Q: The target is an XRE family transcriptional regulator from Paenibacillus.

Target sequence: MLEWALRQVMADRGIWTGVALARLLKLKANYSLSGASISGLLNSEPRQMKSETMDALCTALECTPNDLWVHTSPQKVKGG

Starting minibinder: SREARILRAISRVLRRVLRRFGLDDVRAAFELDEEGEVVIEFIREGGRSYLMDAKDPRGIARRLAEDFGVEDRRAFVRALIELFREARRRMRQ

Predicted complex (target, then binder):
Amino acid sequence: MLEWALRQVMADRGIWTGVALARLLKLKANYSLSGASISGLLNSEPRQMKSETMDALCTALECTPNDLWVHTSPQKVKGG
Amino acid sequence: SREARILRAISRVLRRVLRRFGLDDVRAAFELDEEGEVVIEFIREGGRSYLMDAKDPRGIARRLAEDFGVEDRRAFVRALIELFREARRRMRQ
């Protein structure tokens, strides 16, 4: 199961708004996203993403791809 | 500052427009981005967020109208675009 955790990663770093995310992307990653693209990322899990966008997000938020797309394995039964 | 006064004044107009179209639960304000350009951020309780900038303001307005269930979508989009353009004009003087 994959969960898109962008807002949580942002919140952990004191980033609460789309305009703040856009600012951080420009300042730390020299990367521009349109307001429409920012809105899409904030409102839903993207169907796909360019590697450069993932790189820019990770750079700006000082995180890893696994922090943004969190994979959770199905519940395991401990083997006896 | 003059910029802050302009942004506050037109943000009050924006909130009245939103209320007129039944969107009392949407917070919105005019802001400036890092390049000094006018943007509007719309935040609905529950986490949906829309950032309108100059690249495609009409597209964002149409999406807001659709997602928020605005009845007279053409009037809503027209009102938002008019305000957005007015804010940009005032900031450039």
């Amino acid at each position: 199961m994959l969960e898109w955790a962008l807002r949580q990663v942002m919140a952990d770093r004191g980033i609460w708004t789309g305009v703040a995310l856009a600012r951080l992307l420009k300042l730390k990653a020299n990367y521009s996203l349109s307001g429409a693209s920012i809105s899409g990322l904030l409102n839903s899990e993207p169907r796909q993403m360019k590697s450069e966008t993932m790189d820019a997000l990770c750079t700006a938020l000082e995180c890893t791809p696994n922090d943004l797309w969190v994979h959770t394995s199905p519940q395991k039964v401990k083997g006896g | 500052s003059r910029e802050a006064r302009i942004l506050r004044a037109i943000s009050r107009v924006l909130r009245r427009v939103l209320r007129r179209f039944g969107l009392d639960d949407v917070r919105a304000a005019f802001e400036l981005d890092e390049e000094g350009e006018v943007v509007i951020e719309f935040i609905r309780e529950g986490g949906r967020s829309y950032l309108m900038d100059a690249k495609d303001p009409r597209g964002i307005a149409r999406r807001l109208a659709e997602d928020f269930g605005v009845e007279d979508r053409r009037a809503f989009v027209r009102a938002l675009i008019e305000l957005f353009r007015e804010a940009r004009r005032r900031m450039r003087q």

A: All structures and outcomes here are computed predictions, not measurements, and real binding may differ.

Q: The first round changes the binder's Glu35 to Pro. This loop residue only grazes the target's Lys26. What does that do to predicted affinity?

A: It reduces it. Pro35 makes no lasting contact, and the binder's neighboring Glu34 loses its packing and salt bridge with the target's Arg23. Proline may bend the loop unfavorably here, besides removing a negative charge.

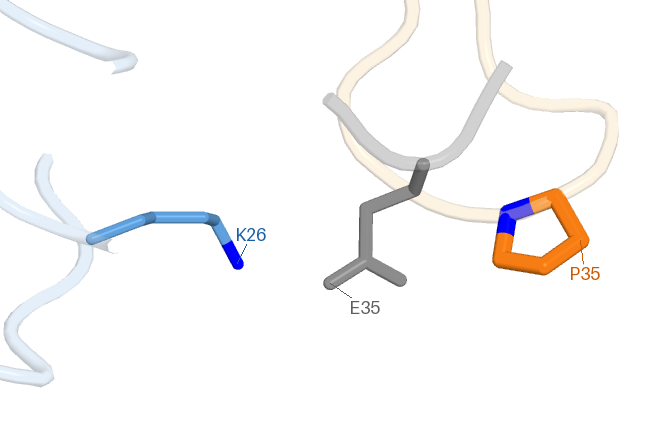
Glu35 to Pro near the target's Lys26, with the old side chain gray, the new one orange and target residues blue. Only one of the repeated predictions is pictured each time, with dashes for its possible hydrogen bonds; a bond that most other predictions lack is treated as absent in the text.

Q: Is binding enhanced by Leu80 to Ala, in the binder's third helix and out of contact with the target?

A: Yes, the model predicts so, and this becomes the best design so far. Ala80 makes no contact either, but the binder's Leu32 gains a backbone hydrogen bond to the target's Arg23. Perhaps the smaller side chain lets the fold settle differently.

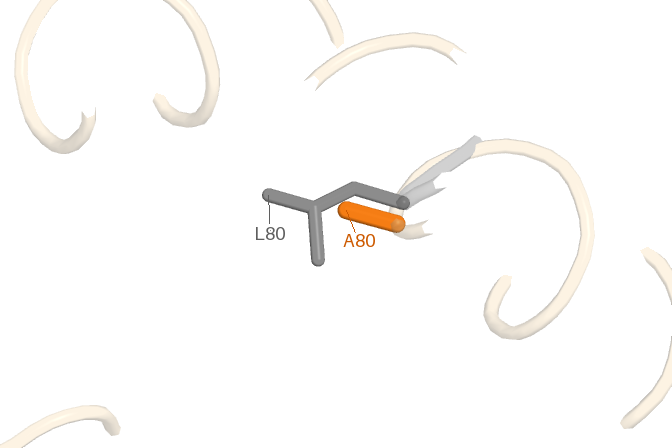
Leu80 to Ala, with no target residue close enough to draw.

Q: The binder's loop residue Asp53 hydrogen-bonds to the backbone of the target's Gly35. Is Asp53 to Ser better, worse or a tie?

A: Far worse in the prediction, which no longer places the binder reliably. Serine is shorter and uncharged, so it probably cannot replace the carboxylate's hold on that backbone.

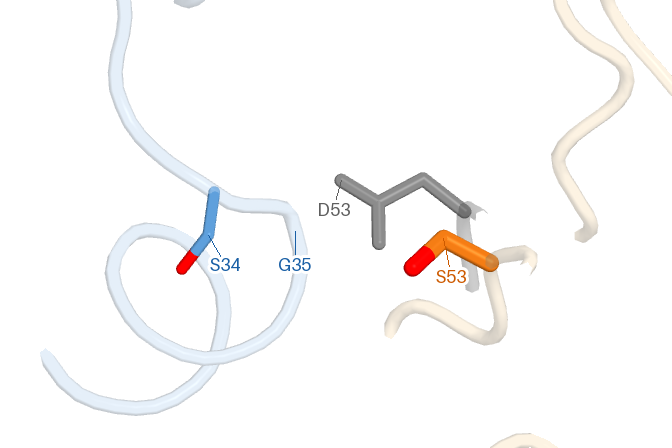
Asp53 to Ser beside the target's Ser34 and Gly35.

Q: What's the likely effect of Ala9 to Glu, at a position in the binder's first helix that makes no target contact?

A: Likely no real change in binding, so Ala9 stays. The glutamate also finds no partner on the target.

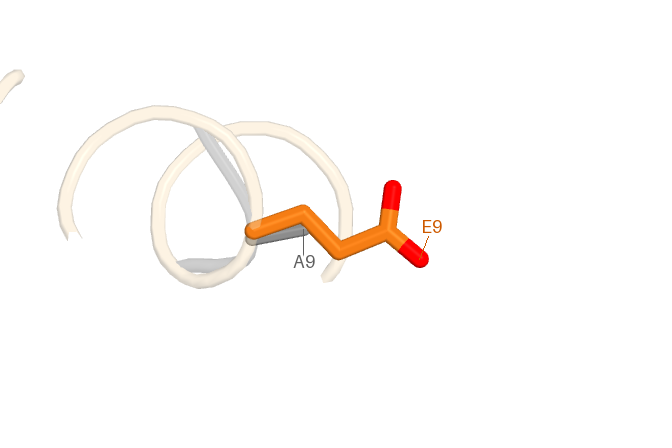
Ala9 to Glu, with no target residue in drawing range.

Q: Leu51, on the binder's third strand, packs against the target's Val19, Gly35 and Ile38, and its backbone hydrogen-bonds to Ser39. Does Leu51 to Glu compromise recognition?

A: Yes, severely, according to the model, which finds no convincing bound arrangement. Burying a charge against this nonpolar patch is probably too costly.

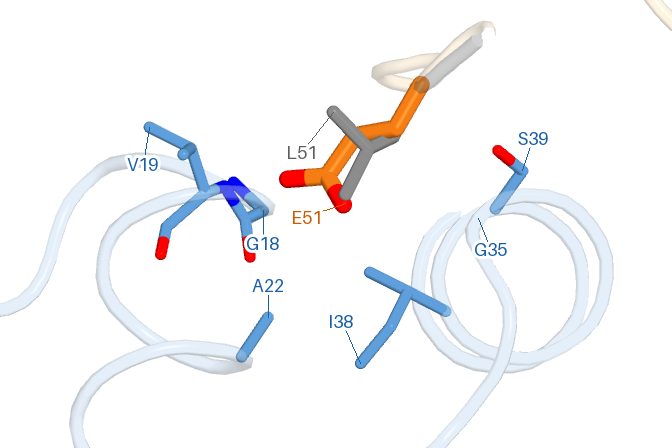
Leu51 to Glu, laid onto the earlier design's pose, with the target's Gly18, Val19, Ala22, Gly35, Ile38 and Ser39.

Q: Arg73, in the binder's third helix, doesn't engage the target. What does Arg73 to Pro do to affinity?

A: Predicted affinity stays about level, and the change is not kept. Pro73 makes no contact either. Proline often disrupts helices, but this spot seems to tolerate it.

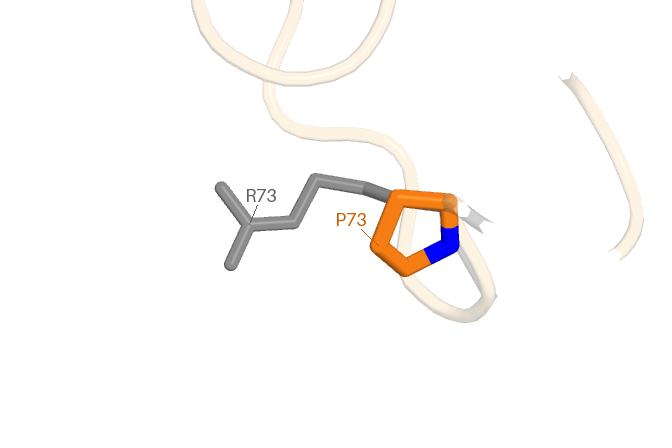
Arg73 to Pro, with no target residue near enough to show.

Q: Next come Glu41 to Leu, Gly47 to Trp and Lys55 to Thr together. Glu41, on the binder's second strand, lies against the target's Thr17, Gly18 and Val19 and hydrogen-bonds to the backbone of the latter two. The binder's Gly47 and Lys55 just brush the target's Arg7 and Ser34, respectively. Is binding enhanced?

A: No, it is predicted to be greatly diminished, with no dependable placement of the binder. Leucine cannot make the glutamate's hydrogen bonds, a plausible cause, but the other changes could share the blame.

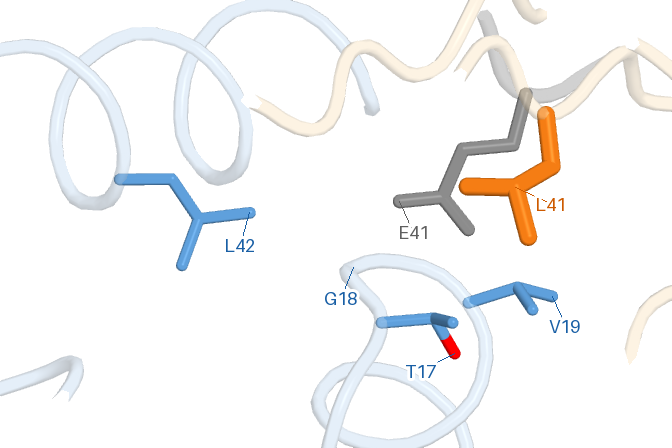
Glu41 to Leu, laid onto the earlier design's pose, with the target's Thr17, Gly18, Val19 and Leu42.

Q: Back to the binder's Leu51, which rests on the target's Val19, Gly35 and Ile38. How does Leu51 to Phe compare with the best design so far?

A: It is computed to be much worse. Phe51 keeps those contacts and the backbone bond to the target's Ser39, and also reaches its Ala22. The contacts alone don't explain the loss, though the rigid ring may fit less comfortably than leucine.

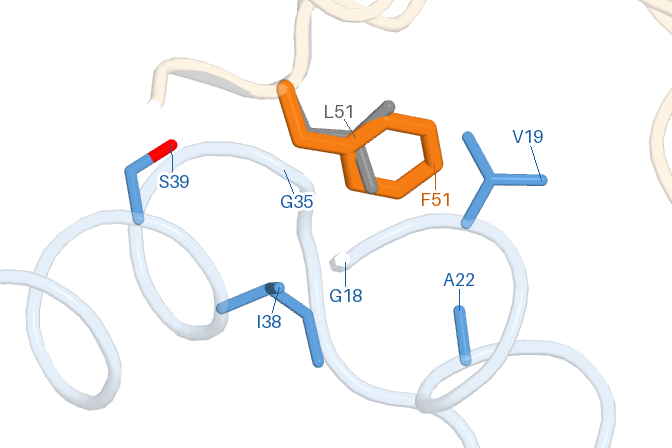
Leu51 to Phe among the target's Gly18, Val19, Ala22, Gly35, Ile38 and Ser39.

Q: Arg48, on the binder's third strand, leans on the target's Asn43. What's the likely effect of Arg48 to Ile?

A: Likely a large loss in binding. Ile48 only skims the target's Arg7 and Asn43. A short, branched, nonpolar side chain probably suits this polar surface less than a long, flexible, charged one.

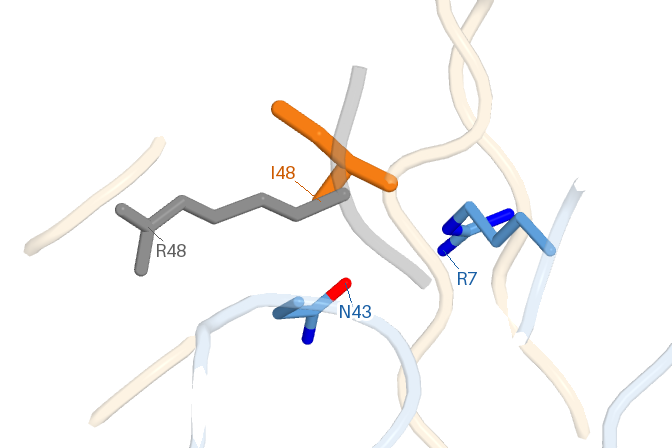
Arg48 to Ile near the target's Arg7 and Asn43.

Q: Tyr50, on the same binder strand, has only glancing contact with the target's Ser39 and Asn43. Does Tyr50 to Asp compromise recognition?

A: Yes, predicted recognition falls sharply, and the binder's position becomes uncertain. Such light contacts hardly account for that. The ring may instead support the binder's own structure.

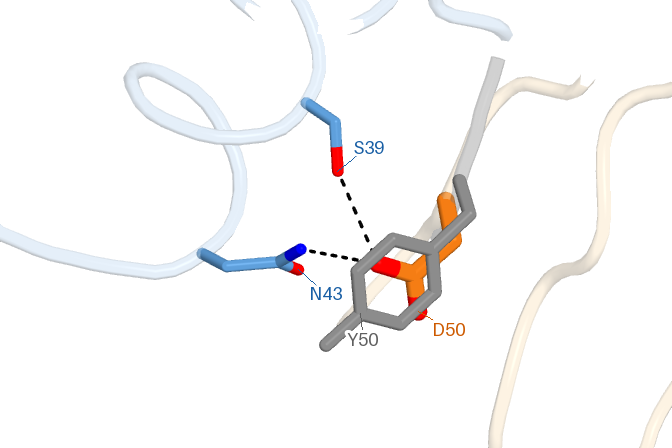
Tyr50 to Asp near the target's Ser39 and Asn43.

Q: In the best design so far, the binder's Glu35 forms a salt bridge with the target's Lys26. What does Glu35 to Asp do to affinity?

A: The model leaves it about the same, so Glu35 stays. Asp35 keeps the salt bridge, suggesting that either acid serves here, where proline did not.

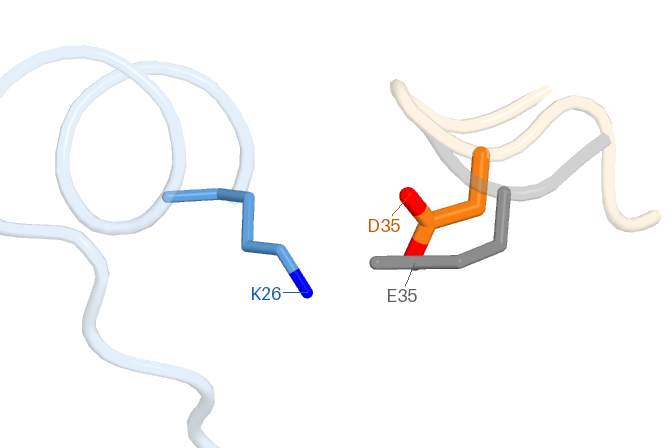
Glu35 to Asp beside the target's Lys26.

Q: Glu34, in that binder loop, contacts the target's Arg23, Lys26 and Leu27, with a salt bridge to Arg23. Is binding enhanced by Glu34 to Pro?

A: Yes, it is expected to improve, making this the best design so far. Pro34 gives up the salt bridge and nestles against the target's Ala22, Arg23 and Lys26. Its ring may stiffen the loop in a useful shape while offering this helix a nonpolar surface.

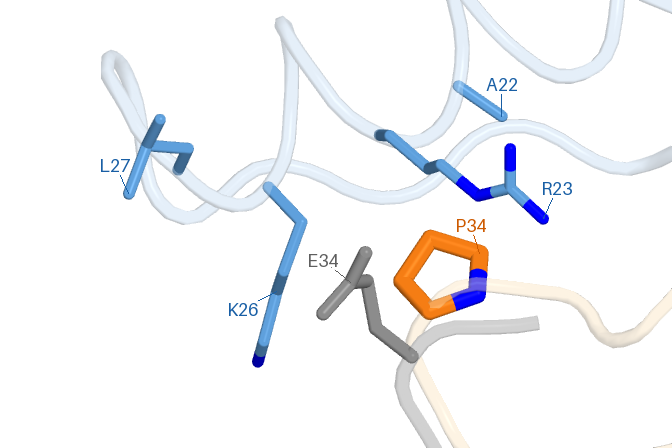
Glu34 to Pro with the target's Ala22, Arg23, Lys26 and Leu27.

Q: The binder's Arg48 still rests on the target's Asn43. Better, worse or a tie for Arg48 to Tyr?

A: Worse, as modelled. Tyr48 keeps that contact, but the target's Arg7 loses a hydrogen bond to the binder's Ser49 and gains one to the backbone of Gly47. That trade doesn't clearly explain the drop. As with isoleucine, lost charge or flexibility may matter.

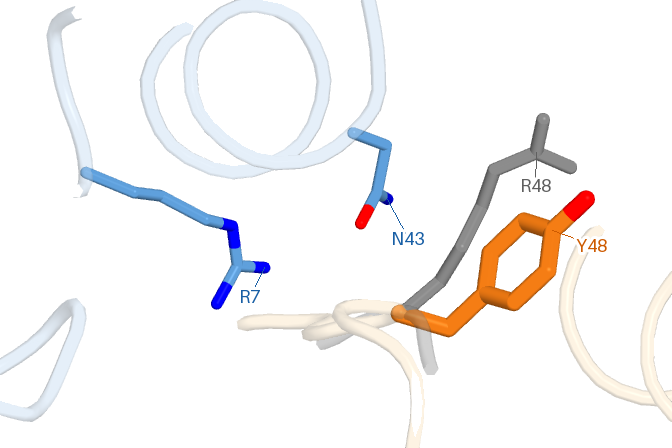
Arg48 to Tyr near the target's Arg7 and Asn43.

Q: Now Glu3 to Ala, Arg48 to Lys and Ser49 to Ile. Glu3, in the binder's first helix, has no target contact. Arg48 meets the target's Asn43, while Ser49 hydrogen-bonds to its Arg7 and, through the backbone, to Asn43. What's the likely effect?

A: Likely a gain in binding, and all three carry forward. Ala3 makes no contact, and Lys48 stays against the target's Asn43. Ile49 keeps the backbone bond and packs against the target's Arg7 and Leu42, while the binder's Gly47 gains a backbone hydrogen bond to Arg7. The added nonpolar packing may help, but no change is tested alone.

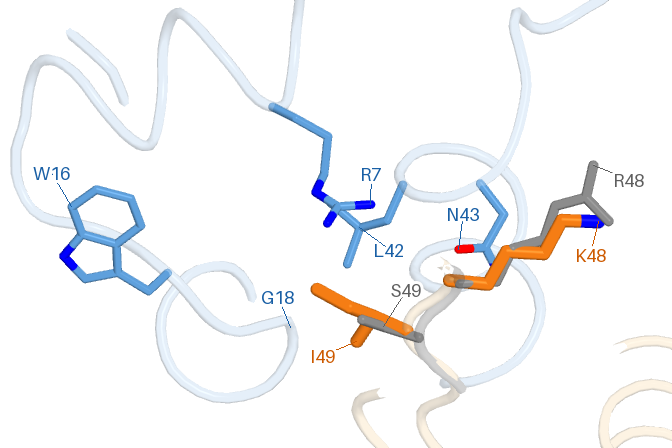
Ser49 to Ile and Arg48 to Lys with the target's Arg7, Trp16, Gly18, Leu42 and Asn43.

Q: Ile10, in the binder's first helix, isn't part of the interface. Does Ile10 to Met compromise recognition?

A: No, predicted recognition is essentially unaffected, and Ile10 stays. Met10 is similarly nonpolar and also makes no target contact.

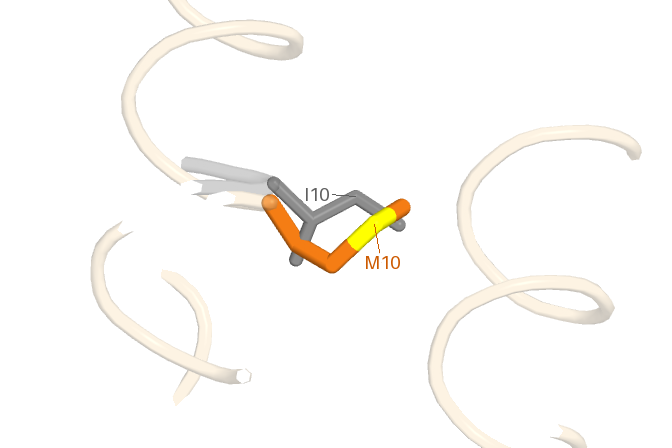
Ile10 to Met, with no target residue close enough to draw.

Q: This round combines Val39 to Leu, Leu51 to Val and Arg90 to Glu. Val39, on the binder's second strand, grazes the target's Val19. Leu51 covers the target's Val19, Gly35 and Ile38, and Arg90, in the binder's third helix, has no target contact. What happens to affinity?

A: It drops steeply in the prediction. Leu39 now packs against the target's Val19, and Glu90 makes no contact. Val51 touches the target's Gly18 and Gly35 and keeps the backbone bond to Ser39, but lets go of Val19 and Ile38. The binder's Pro34 also loses the target's Ala22. Valine may be too short for the patch, though its effect isn't isolated.

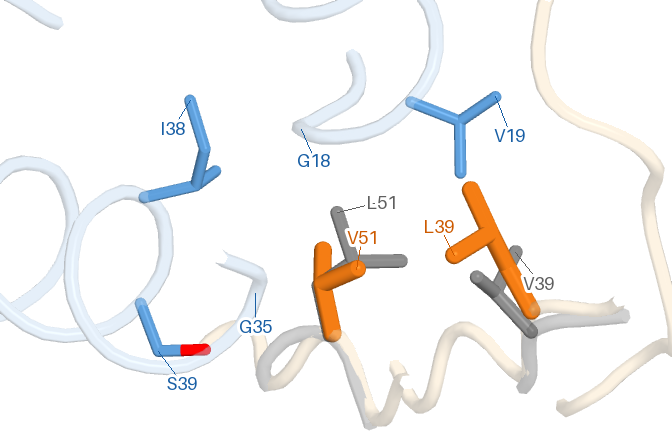
Leu51 to Val and Val39 to Leu with the target's Gly18, Val19, Gly35, Ile38 and Ser39.

Q: Is binding enhanced by Val13 to Arg, Leu14 to Ala and Ile60 to Glu together? The first two, in the binder's first helix, don't contact the target. Ile60, in its second helix, sits against the target's Ala36.

A: No, the computed binding is much weaker. Arg13 and Ala14 make no contact. Glu60 still meets the target's Ala36 and adds a hydrogen bond to Ser39, and the binder's Lys55 gains packing with the target's Ser34. Those gains don't explain a loss. Replacing three sizeable nonpolar side chains may unsettle the binder's fold.

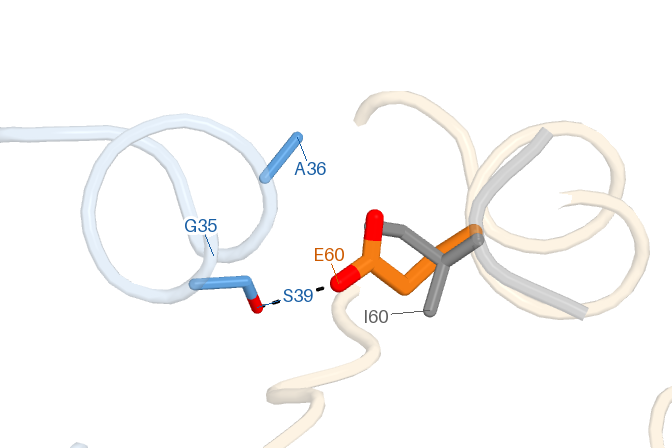
Ile60 to Glu with the target's Gly35, Ala36 and Ser39.

Q: The binder's Tyr50 still only brushes the target's Ser39 and Asn43. Is Tyr50 to Gln better, worse or a tie?

A: Far worse, by prediction. Gln50 makes the same faint contacts, but the binder's Ile60 loses its packing against the target's Ala36. Together with the aspartate result, this suggests the ring helps hold neighboring parts of the binder in position.

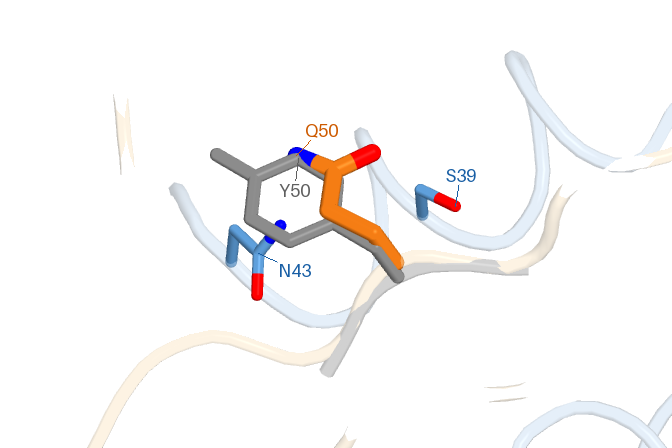
Tyr50 to Gln near the target's Ser39 and Asn43.

Q: What's the likely effect of Pro34 to Asp, Glu41 to Trp and Ile60 to Leu? The binder's Pro34 lies against the target's Ala22, Arg23 and Lys26, and Ile60 against Ala36. Glu41 contacts the target's Thr17 through Val19, hydrogen-bonding to the backbone of Gly18 and Val19.

A: Likely a major loss in binding, with no trustworthy model of the complex. Again the carboxylate of Glu41 is gone, a reasonable suspect, but the three effects cannot be separated.

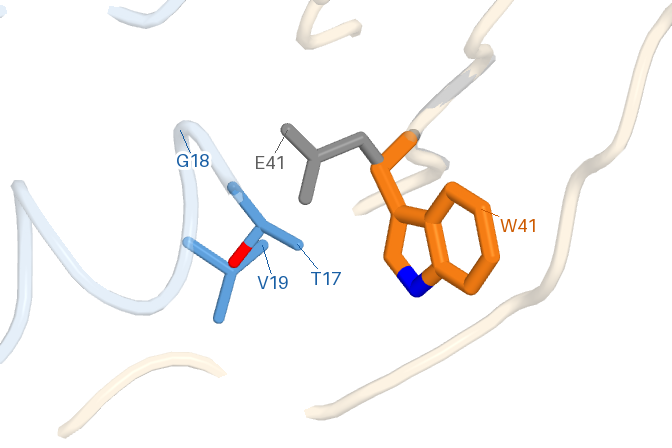
Glu41 to Trp, laid onto the earlier design's pose, with the target's Thr17, Gly18 and Val19.

Q: Which design is best overall?

A: The one carrying Glu3 to Ala, Glu34 to Pro, Arg48 to Lys, Ser49 to Ile and Leu80 to Ala. It is predicted to bind far better than the start, with a confidently modelled interface.

Final sequence: SRAARILRAISRVLRRVLRRFGLDDVRAAFELDPEGEVVIEFIREGGKIYLMDAKDPRGIARRLAEDFGVEDRRAFVRAAIELFREARRRMRQ

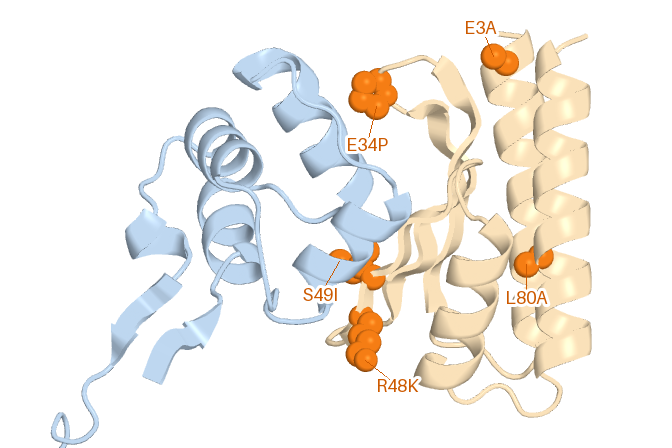
The final complex, with the target pale blue, the binder pale orange and side chains that differ from the start as orange spheres.

Q: What does this target want from a binder?

A: The predictions favor a strand whose backbone hydrogen-bonds to the target's Arg7, Asn43 and Ser39, from binder positions 47, 49 and 51. Position 51 prefers leucine against the target's Val19, Gly35 and Ile38. The best design also has Ile49 against the target's Arg7 and Leu42, and Ile60 against Ala36, though neither is tested alone. Position 48 appears to want a long, positive side chain beside the target's Asn43.

Acidic side chains are favored at the target's backbone: the binder's Asp53 at Gly35 and, less certainly, Glu41 at Gly18 and Val19. Near the target's Arg23 and Lys26, the model prefers proline at binder position 34 and an acid at 35. In the final complex, the binder's Glu35 hydrogen-bonds to the target's Ser32, and Glu31 forms a salt bridge with Arg23.

The predictions argue against a charge or an aromatic ring at binder position 51, proline at 35, isoleucine or tyrosine at 48, and removing either backbone-binding acid. They also discourage trading Tyr50 for a smaller polar residue, however little of the target it touches.